Side-chain changes in a nanobody modelled against the core-binding domain of XerD

The target was the core-binding domain of the tyrosine recombinase XerD from Chlamydia pneumoniae: QFHTTILEQFSLFLSVDRGLCQQSIAAYRQDISSFLTISAISSPQDISQNSVYIFAEELYRRKEAETTLARRLIALKVFFLFLK

The starting binder was a nanobody (VHH) of 126 residues: QVQLQESGGGLVQAGGSLRLSCAASGRTSSIDFMGWYRQAPGKEREFVATITETGPAFYADSVKGRFTISRDNAKNTVYLQMNSLKPEDTAVYYCAAFNLFRYGDFTSPAALYEYWGQGTQVTVSS

A model of the two together, with the target as the first chain:
């Protein structure tokens, strides 16, 4: 499945290229998994400004704290670097 | 690249209201989120509110129910309506914005914001 494959590849990027510890990798992985699920991402072509706005809107609807939004947006920016 | 200019600050008595504006100019198509932070003397800059291009808004707990952020995309302007002001709201209020696809060094939630205004003083007297 796309989600499993891309999350494993992202986790490897975080470990090898970024040197992050397992605790940080798990947190980033969870944030990206949430994004992929909420925004219904099934391929890299589904990723856009709009898919991030869908994600933010859902976090707003769930009444998530801004600090949660900010942390997940930071994870998304790292993920977008990985996809390059 | 992108310039942010705040206006609308001033002196107001407790319980009063103010409306802040932040106009963006330059390459405004590179802005995805706009929002407000504030910094009181001797304190770290803290989050106040942010709004997406499509309208969902997020607020700090300390301002929920009293402050409302809104955005006019045609004017590239965000507004912060501040009601029921308290002396604790006294601070310099900064407009901030960022682009989703620009990479940077992210050591804190505030580091997410790439563009900052000069700030506008809000003073709430008791």
């Amino acid at each position: 499945q796309f989600h499993t494959t891309i999350l494993e590849q992202f986790s490897l990027f975080l470990s090898v290229d970024r040197g992050l510890c397992q605790q940080s990798i798990a947190a980033y992985r969870q944030d990206i998994s949430s994004f992929l699920t909420i925004s219904a991402i099934s391929s890299p072509q589904d990723i856009s400004q709009n898919s991030v706005y869908i994600f933010a809107e859902e976090l707003y609807r769930r009444k998530e704290a801004e600090t949660t939004l900010a942390r997940r947006l930071i994870a998304l920016k790292v993920f977008f670097l990985f996809l390059k | 690249q992108v310039q942010l200019q705040e206006s609308g600050g001033g002196l107001v008595q407790a319980g009063g209201s103010l409306r802040l504006s932040c106009a963006a100019s330059g390459r405004t198509s590179s802005i995805d989120f706009m929002g407000w932070y504030r910094q009181a003397p001797g304190k770290e800059r803290e989050f106040v509110a942010t709004i997406t291009e499509t309208g969902p808004a997020f607020y700090a707990d300390s301002v929920k129910g009293r402050f409302t952020i809104s955005r006019d995309n045609a004017k590239n302007t965000v507004y912060l309506q501040m009601n029921s002001l308290k002396p604790e709201d006294t601070a310099v209020y900064y407009c901030a914005a960022f682009n989703l696809f620009r990479y940077g060094d992210f050591t804190s939630p505030a580091a997410l914001y790439e563009y900052w205004g000069q700030g506008t003083q809000v003073t709430v007297s008791s």

The site was largely helical. The binder's CDR1 and CDR2 loops lay along target Q49, Y53, Y60 and their neighbours, while CDR3 covered a hydrophobic surface including target V52, L73, I74 and F80 and reached the target's basic K77 and R18. Numbering is sequential along each chain and follows no antibody scheme. All structures and binding effects described here were predicted by computation, and none was measured. Each candidate was made from, and compared with, the best design so far, called the working design. Changes always refer to the binder.

The first candidate, F106V in CDR3, was predicted to bind better. Valine met target I74 and K77 as phenylalanine had, while binder L100 gained contact with target L73 and F80, and binder D105 formed a salt bridge with target R18. The smaller side chain may have let the loop settle closer. The change was kept.

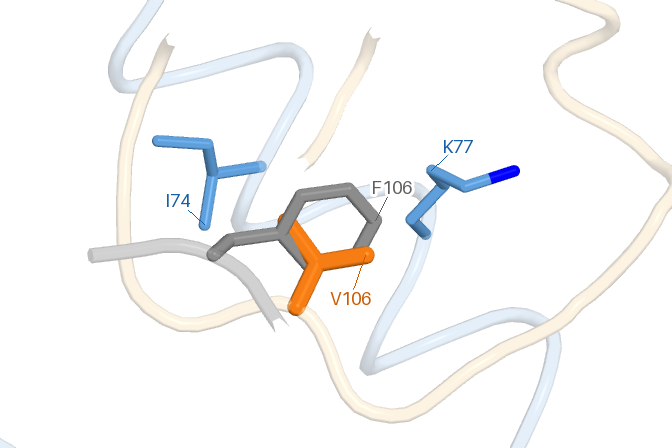
F106V beside target I74 and K77, with the old side chain in gray, the new one in orange and target residues in blue. The close-ups each come from a single predicted structure, whose polar contacts are dashed; the discussion ignores those that don't recur across predictions.

F58W+F98L was predicted to stabilize the complex greatly. In CDR2, tryptophan retained target Y60, E66 and L69, exchanged L59 for A56, and hydrogen-bonded to the backbone of target E64, which a phenylalanine ring cannot do. Binder residue 98 stayed at the fringe of the interface. The tryptophan seems the likelier cause, although neither change was tested alone. Both entered the working design.

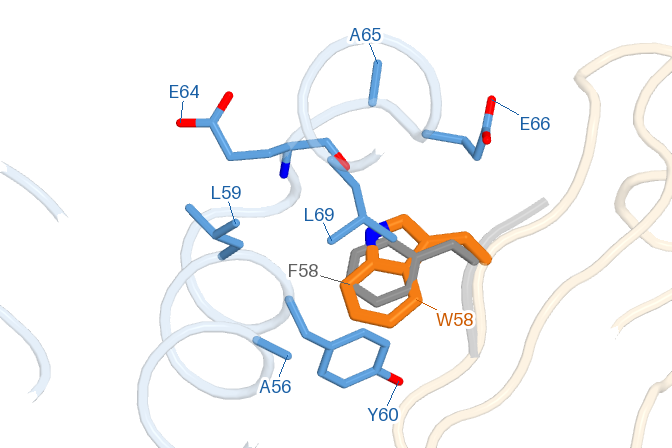
F58W among target A56, L59, Y60, E64, E66 and L69.

With R102D+Y103W+L112S, predicted binding was sharply reduced. Binder W103 added target F80 and a backbone hydrogen bond to target K84, but serine gave up the leucine's hold on target A70, L73 and I74, and binder D102 made no lasting contact. The salt bridge to target R18 also disappeared. Lost hydrophobic burial is a plausible cause, though the three effects could not be separated.

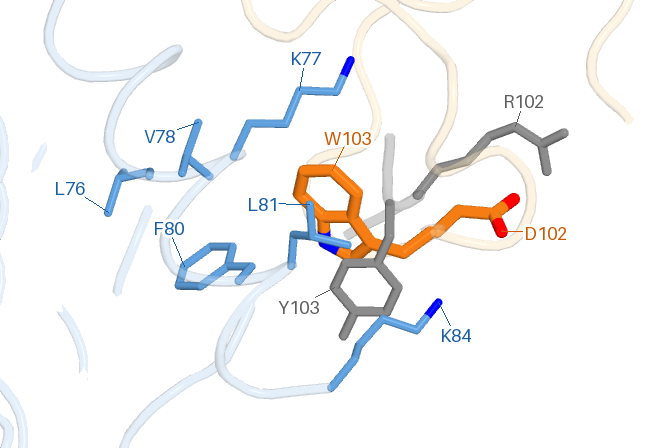
Y103W and R102D near target K77, F80, L81 and K84.

W58V gave a much poorer predicted binder, which could not be placed reliably on the target. Valine is presumably too short to span target A56, Y60, E66 and L69, and its side chain cannot donate the hydrogen bond to target E64.

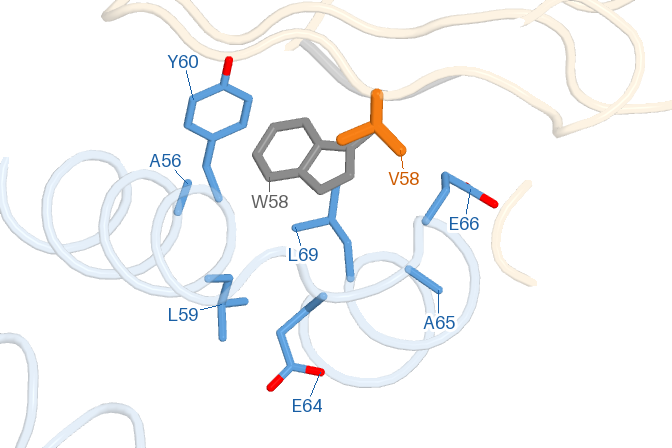
W58V overlaid on the working design's pose, near target Y60, E64, E66 and L69.

F101M left predicted binding essentially unchanged. Phenylalanine had lain against target I47, S48, Q49, V52 and F80, whereas methionine retained only S48 and F80. A long, flexible hydrophobic side chain apparently sufficed, but the working design kept phenylalanine.

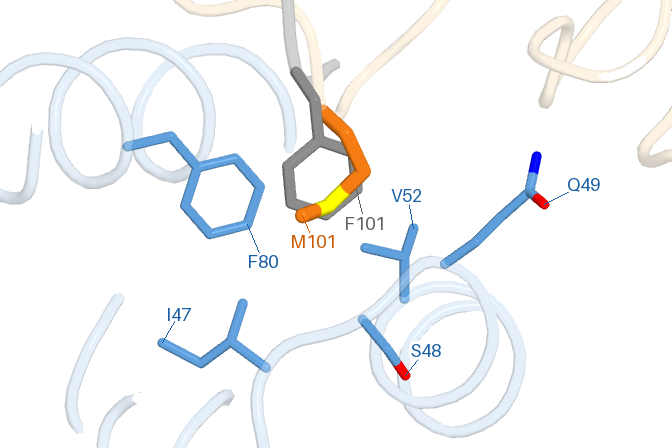
F101M beside target I47, S48, Q49, V52 and F80.

F101L+S108A was predicted to destabilize the complex severely. No dependable binding geometry emerged, so new contacts could not explain the result. Binder S108 had only grazed target I74, which casts suspicion on position 101, where branched leucine may fit less readily than methionine. The pairing left this unproven.

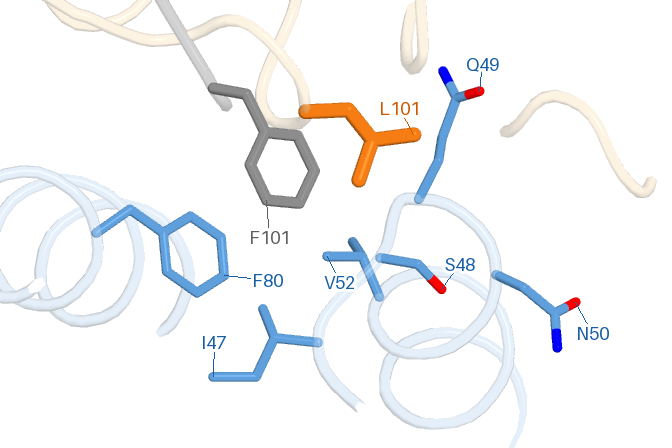
F101L overlaid on the working design's pose, near target S48, Q49, V52 and F80.

The candidate W58Y+L100V+P109L was predicted to bind far worse, and its position on the target was uncertain. The changes affected the tryptophan beside target Y60, the leucine against target V52, L73, L76 and F80, and the proline on target I74. Shorter reach at the first two positions or a less rigid CDR3 could each have contributed.

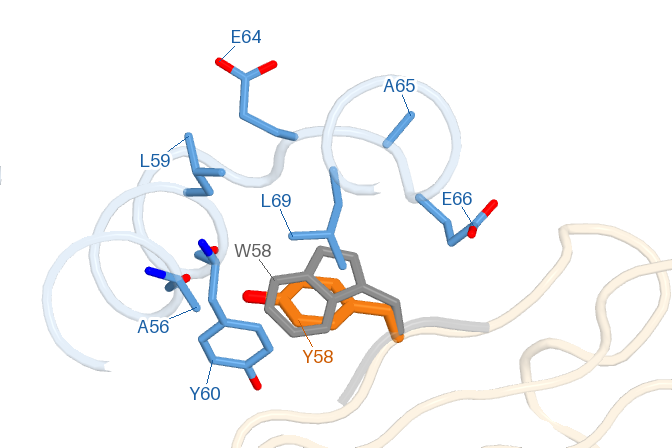
W58Y overlaid on the working design's pose, near target A56, Y60, E64 and L69.

Predicted binding was improved by E114D. Both acids formed a salt bridge with target K77, but with aspartate that lysine also met binder L98 and the backbone of binder L112, while releasing the backbone of binder N99. The backbone of binder F101 gained a hydrogen bond to target K84. The shorter acid may have held K77 in a more favorable position, and it was carried forward.

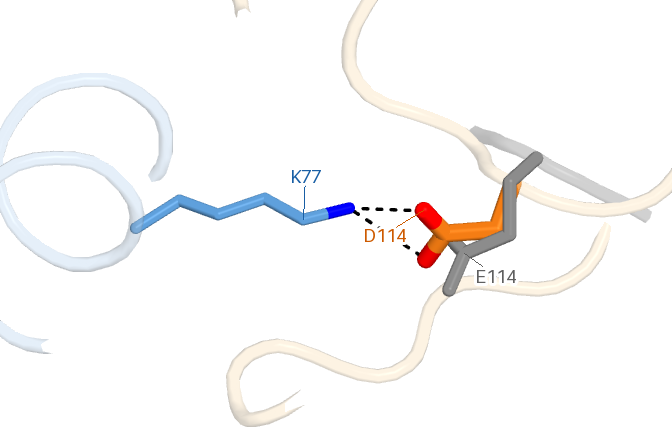
E114D beside target K77.

L112N was a far poorer predicted binder. Leucine had covered target A70, L73 and I74 and bonded through its backbone to target K77, whereas asparagine merely brushed K77. Because the two side chains are similar in size, the result suggests that this patch needs a nonpolar partner.

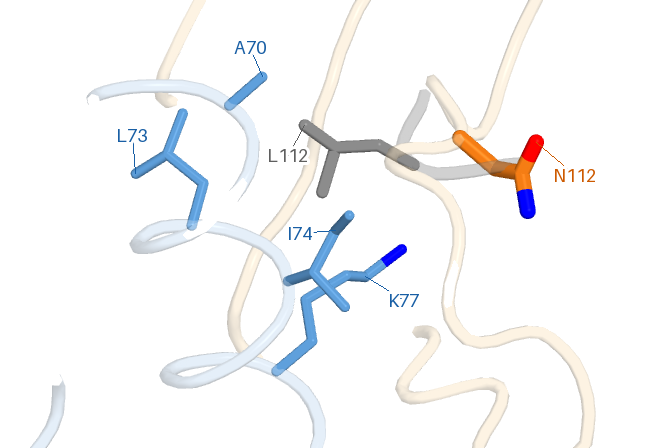
L112N facing target A70, L73, I74 and K77.

F33L+P109L reduced predicted binding. The CDR1 phenylalanine had rested on target L69 and L73 and the proline on target I74, but the leucines only skimmed L73 and I74, respectively. Binder L100 also lost target L76. Looser packing probably mattered, although the share of each change was unknown.

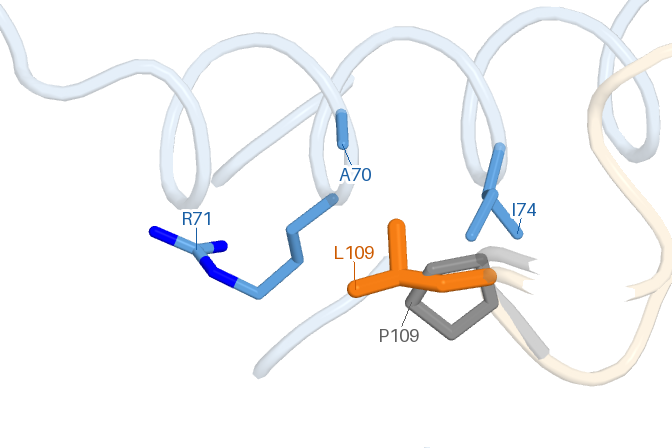
P109L near target A70, R71 and I74.

E53G+Y103G+S108T was predicted to stabilize the complex. The glycines gave up a hydrogen bond to target Y53 and close contact with target L81, respectively, and binder residue 108 stayed peripheral. In return, binder T52 met target Y53, the backbone of binder G104 bonded to that of target K77, and binder R102 replaced F101 as the backbone partner of target K84. Removing side chains may have let the main chain approach more closely. All three changes were adopted together.

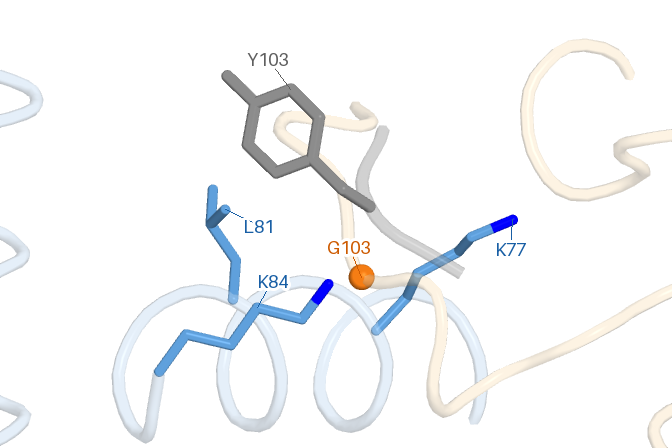
Y103G near target K77, L81 and K84.

With L100E, the nanobody was predicted to bind worse. Glutamate still lay along target V52, L73, L76 and K77, and even hydrogen-bonded to the K77 backbone, but it lost target F80. The cost of burying an acid among hydrophobic residues probably outweighed the new bond.

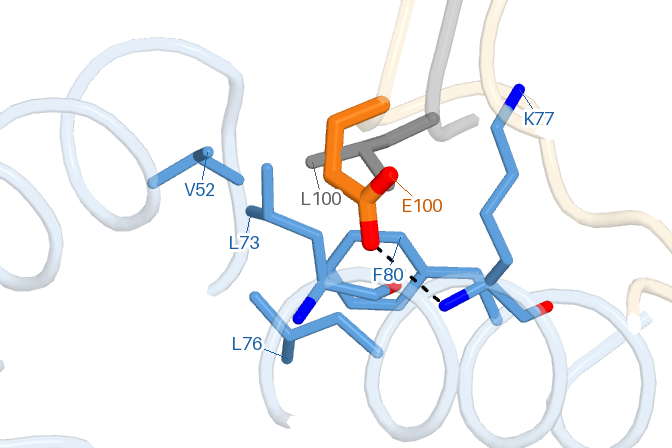
L100E among target V52, L73, L76, K77 and F80.

S30T made no appreciable difference to predicted binding. Serine and threonine alike made only glancing contact with target Q49, as might be expected of a conservative change at the rim. It was not retained.

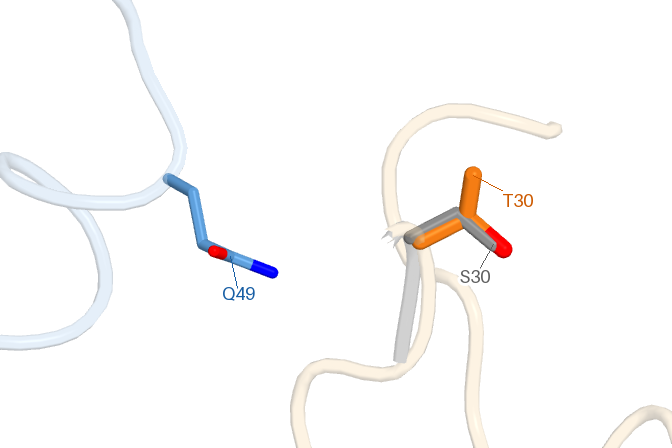
S30T beside target Q49.

After T52D+T107F+T108D, predicted binding was about the same. Binder F107 reached target Y28 and V78, while binder D52 stayed against target Y53 and binder D108 remained marginal. However, binder T54 lost its hydrogen bond to target E57, and binder P109 lost target A70. Gains and losses may have cancelled, and the working design stood.

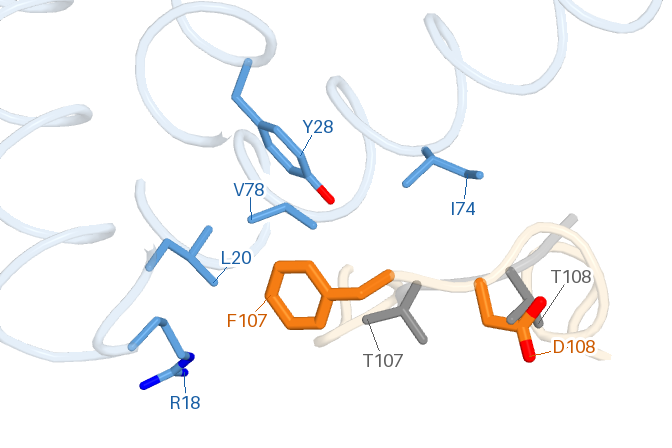
T107F and T108D near target R18, Y28, I74 and V78.

L100D+F101V+G104D was predicted to destabilize the complex strongly. Binder D100 held no stable contact in the leucine's hydrophobic site, binder V101 kept target F80 but lost target I47, S48, Q49 and V52, and binder D104 lost the backbone bond to target K77. The nanobody shifted on the target, suggesting that these residues together had helped to fix its position.

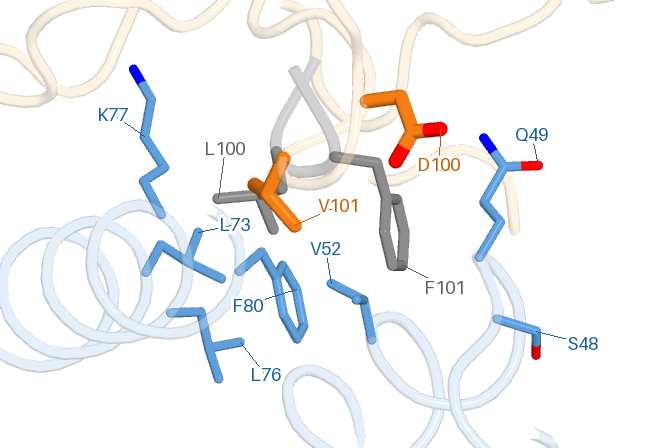
F101V and L100D near target Q49, V52, L73, L76 and F80.

L112W produced a poorer predicted binder. Tryptophan preserved contact with target L73 and I74 and the backbone bond to target K77, but binder V106 lost target I74 and binder P109 lost target A70. The bulky ring seems to have displaced its neighbours in the loop.

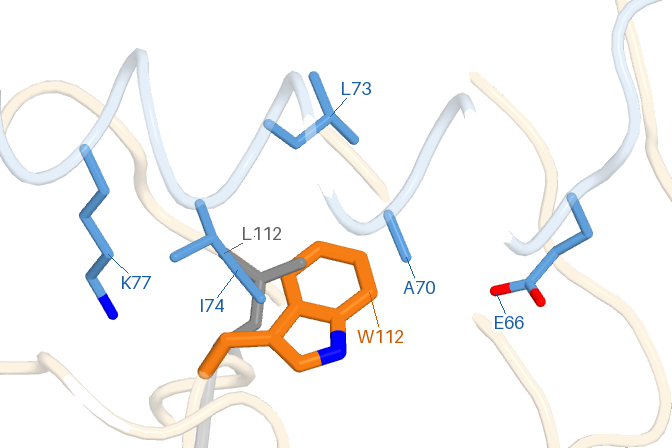
L112W facing target A70, L73, I74 and K77.

T50Q+L112F was predicted to bind much worse. Binder Q50 made only faint contact with target L69 and L73. Phenylalanine still met target L73 and I74, but binder P109 lost target A70 and I74, and binder F33 moved from target L69 to V52 and A56. Crowding at position 112 would agree with the tryptophan result, although the glutamine may also have contributed.

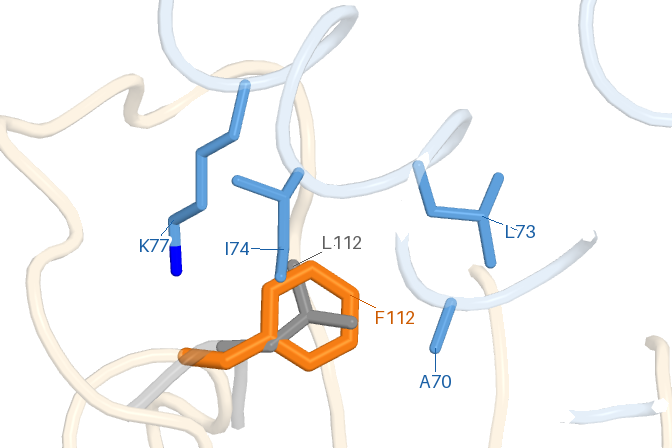
L112F beside target A70, L73, I74 and K77.

Predicted binding was effectively unchanged by S29G+T54V+D105E. Hydrogen bonds to target Q49 and E57 and the salt bridge to target R18 were lost, though valine still leaned on target Y53 and glutamate on R18. These polar links apparently added little, perhaps because water competes for them. The changes were not kept.

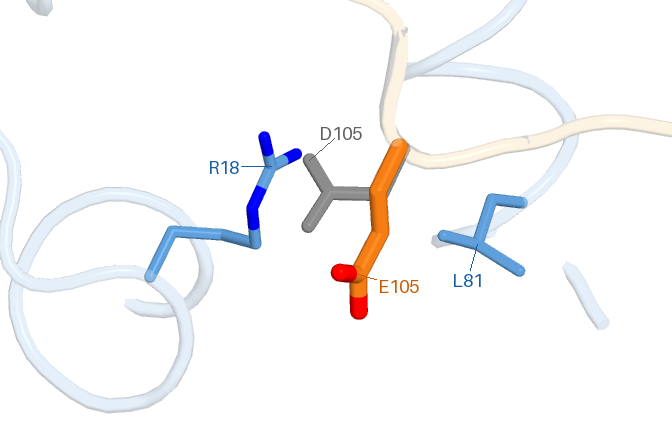
D105E near target R18 and L81.

The best design overall carried E53G+F58W+F98L+Y103G+F106V+S108T+E114D and was predicted to bind far better than the start, with a confidently modelled interface. Its sequence was: QVQLQESGGGLVQAGGSLRLSCAASGRTSSIDFMGWYRQAPGKEREFVATITGTGPAWYADSVKGRFTISRDNAKNTVYLQMNSLKPEDTAVYYCAALNLFRGGDVTTPAALYDYWGQGTQVTVSS

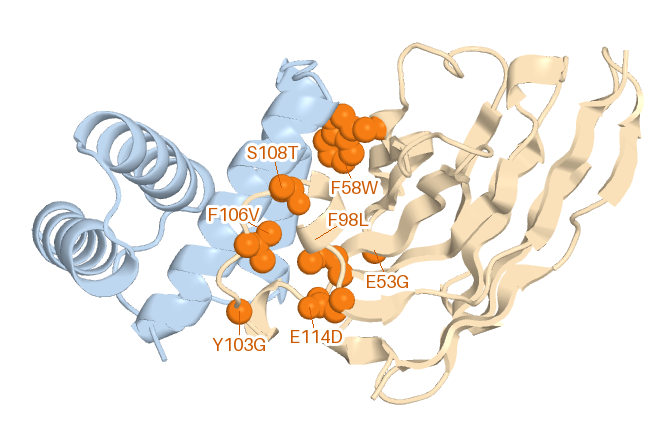
The whole final complex, with the target in pale blue, the binder in pale orange and side chains that differ from the start as orange spheres.

Against this target, the predictions favored closely fitted hydrophobic side chains supported by a few well-placed polar bonds. Binder position 58 did best with tryptophan, lying against target Y60 and L69 and bonding to the backbone of target E64. The surface around target V52, L73, I74 and F80 favored leucine at binder positions 100 and 112, phenylalanine or methionine at 101 and valine at 106, with less direct evidence for keeping binder F33 and P109. Target K77 was best met by aspartate at binder position 114 and by the CDR3 backbone, possibly helped by glycines at 103 and 104. Binder positions 29, 30, 52, 54, 105 and 107 tolerated the changes tried. The predictions argued against a small residue at binder position 58, an acid at 100, and either a polar or an aromatic side chain at 112.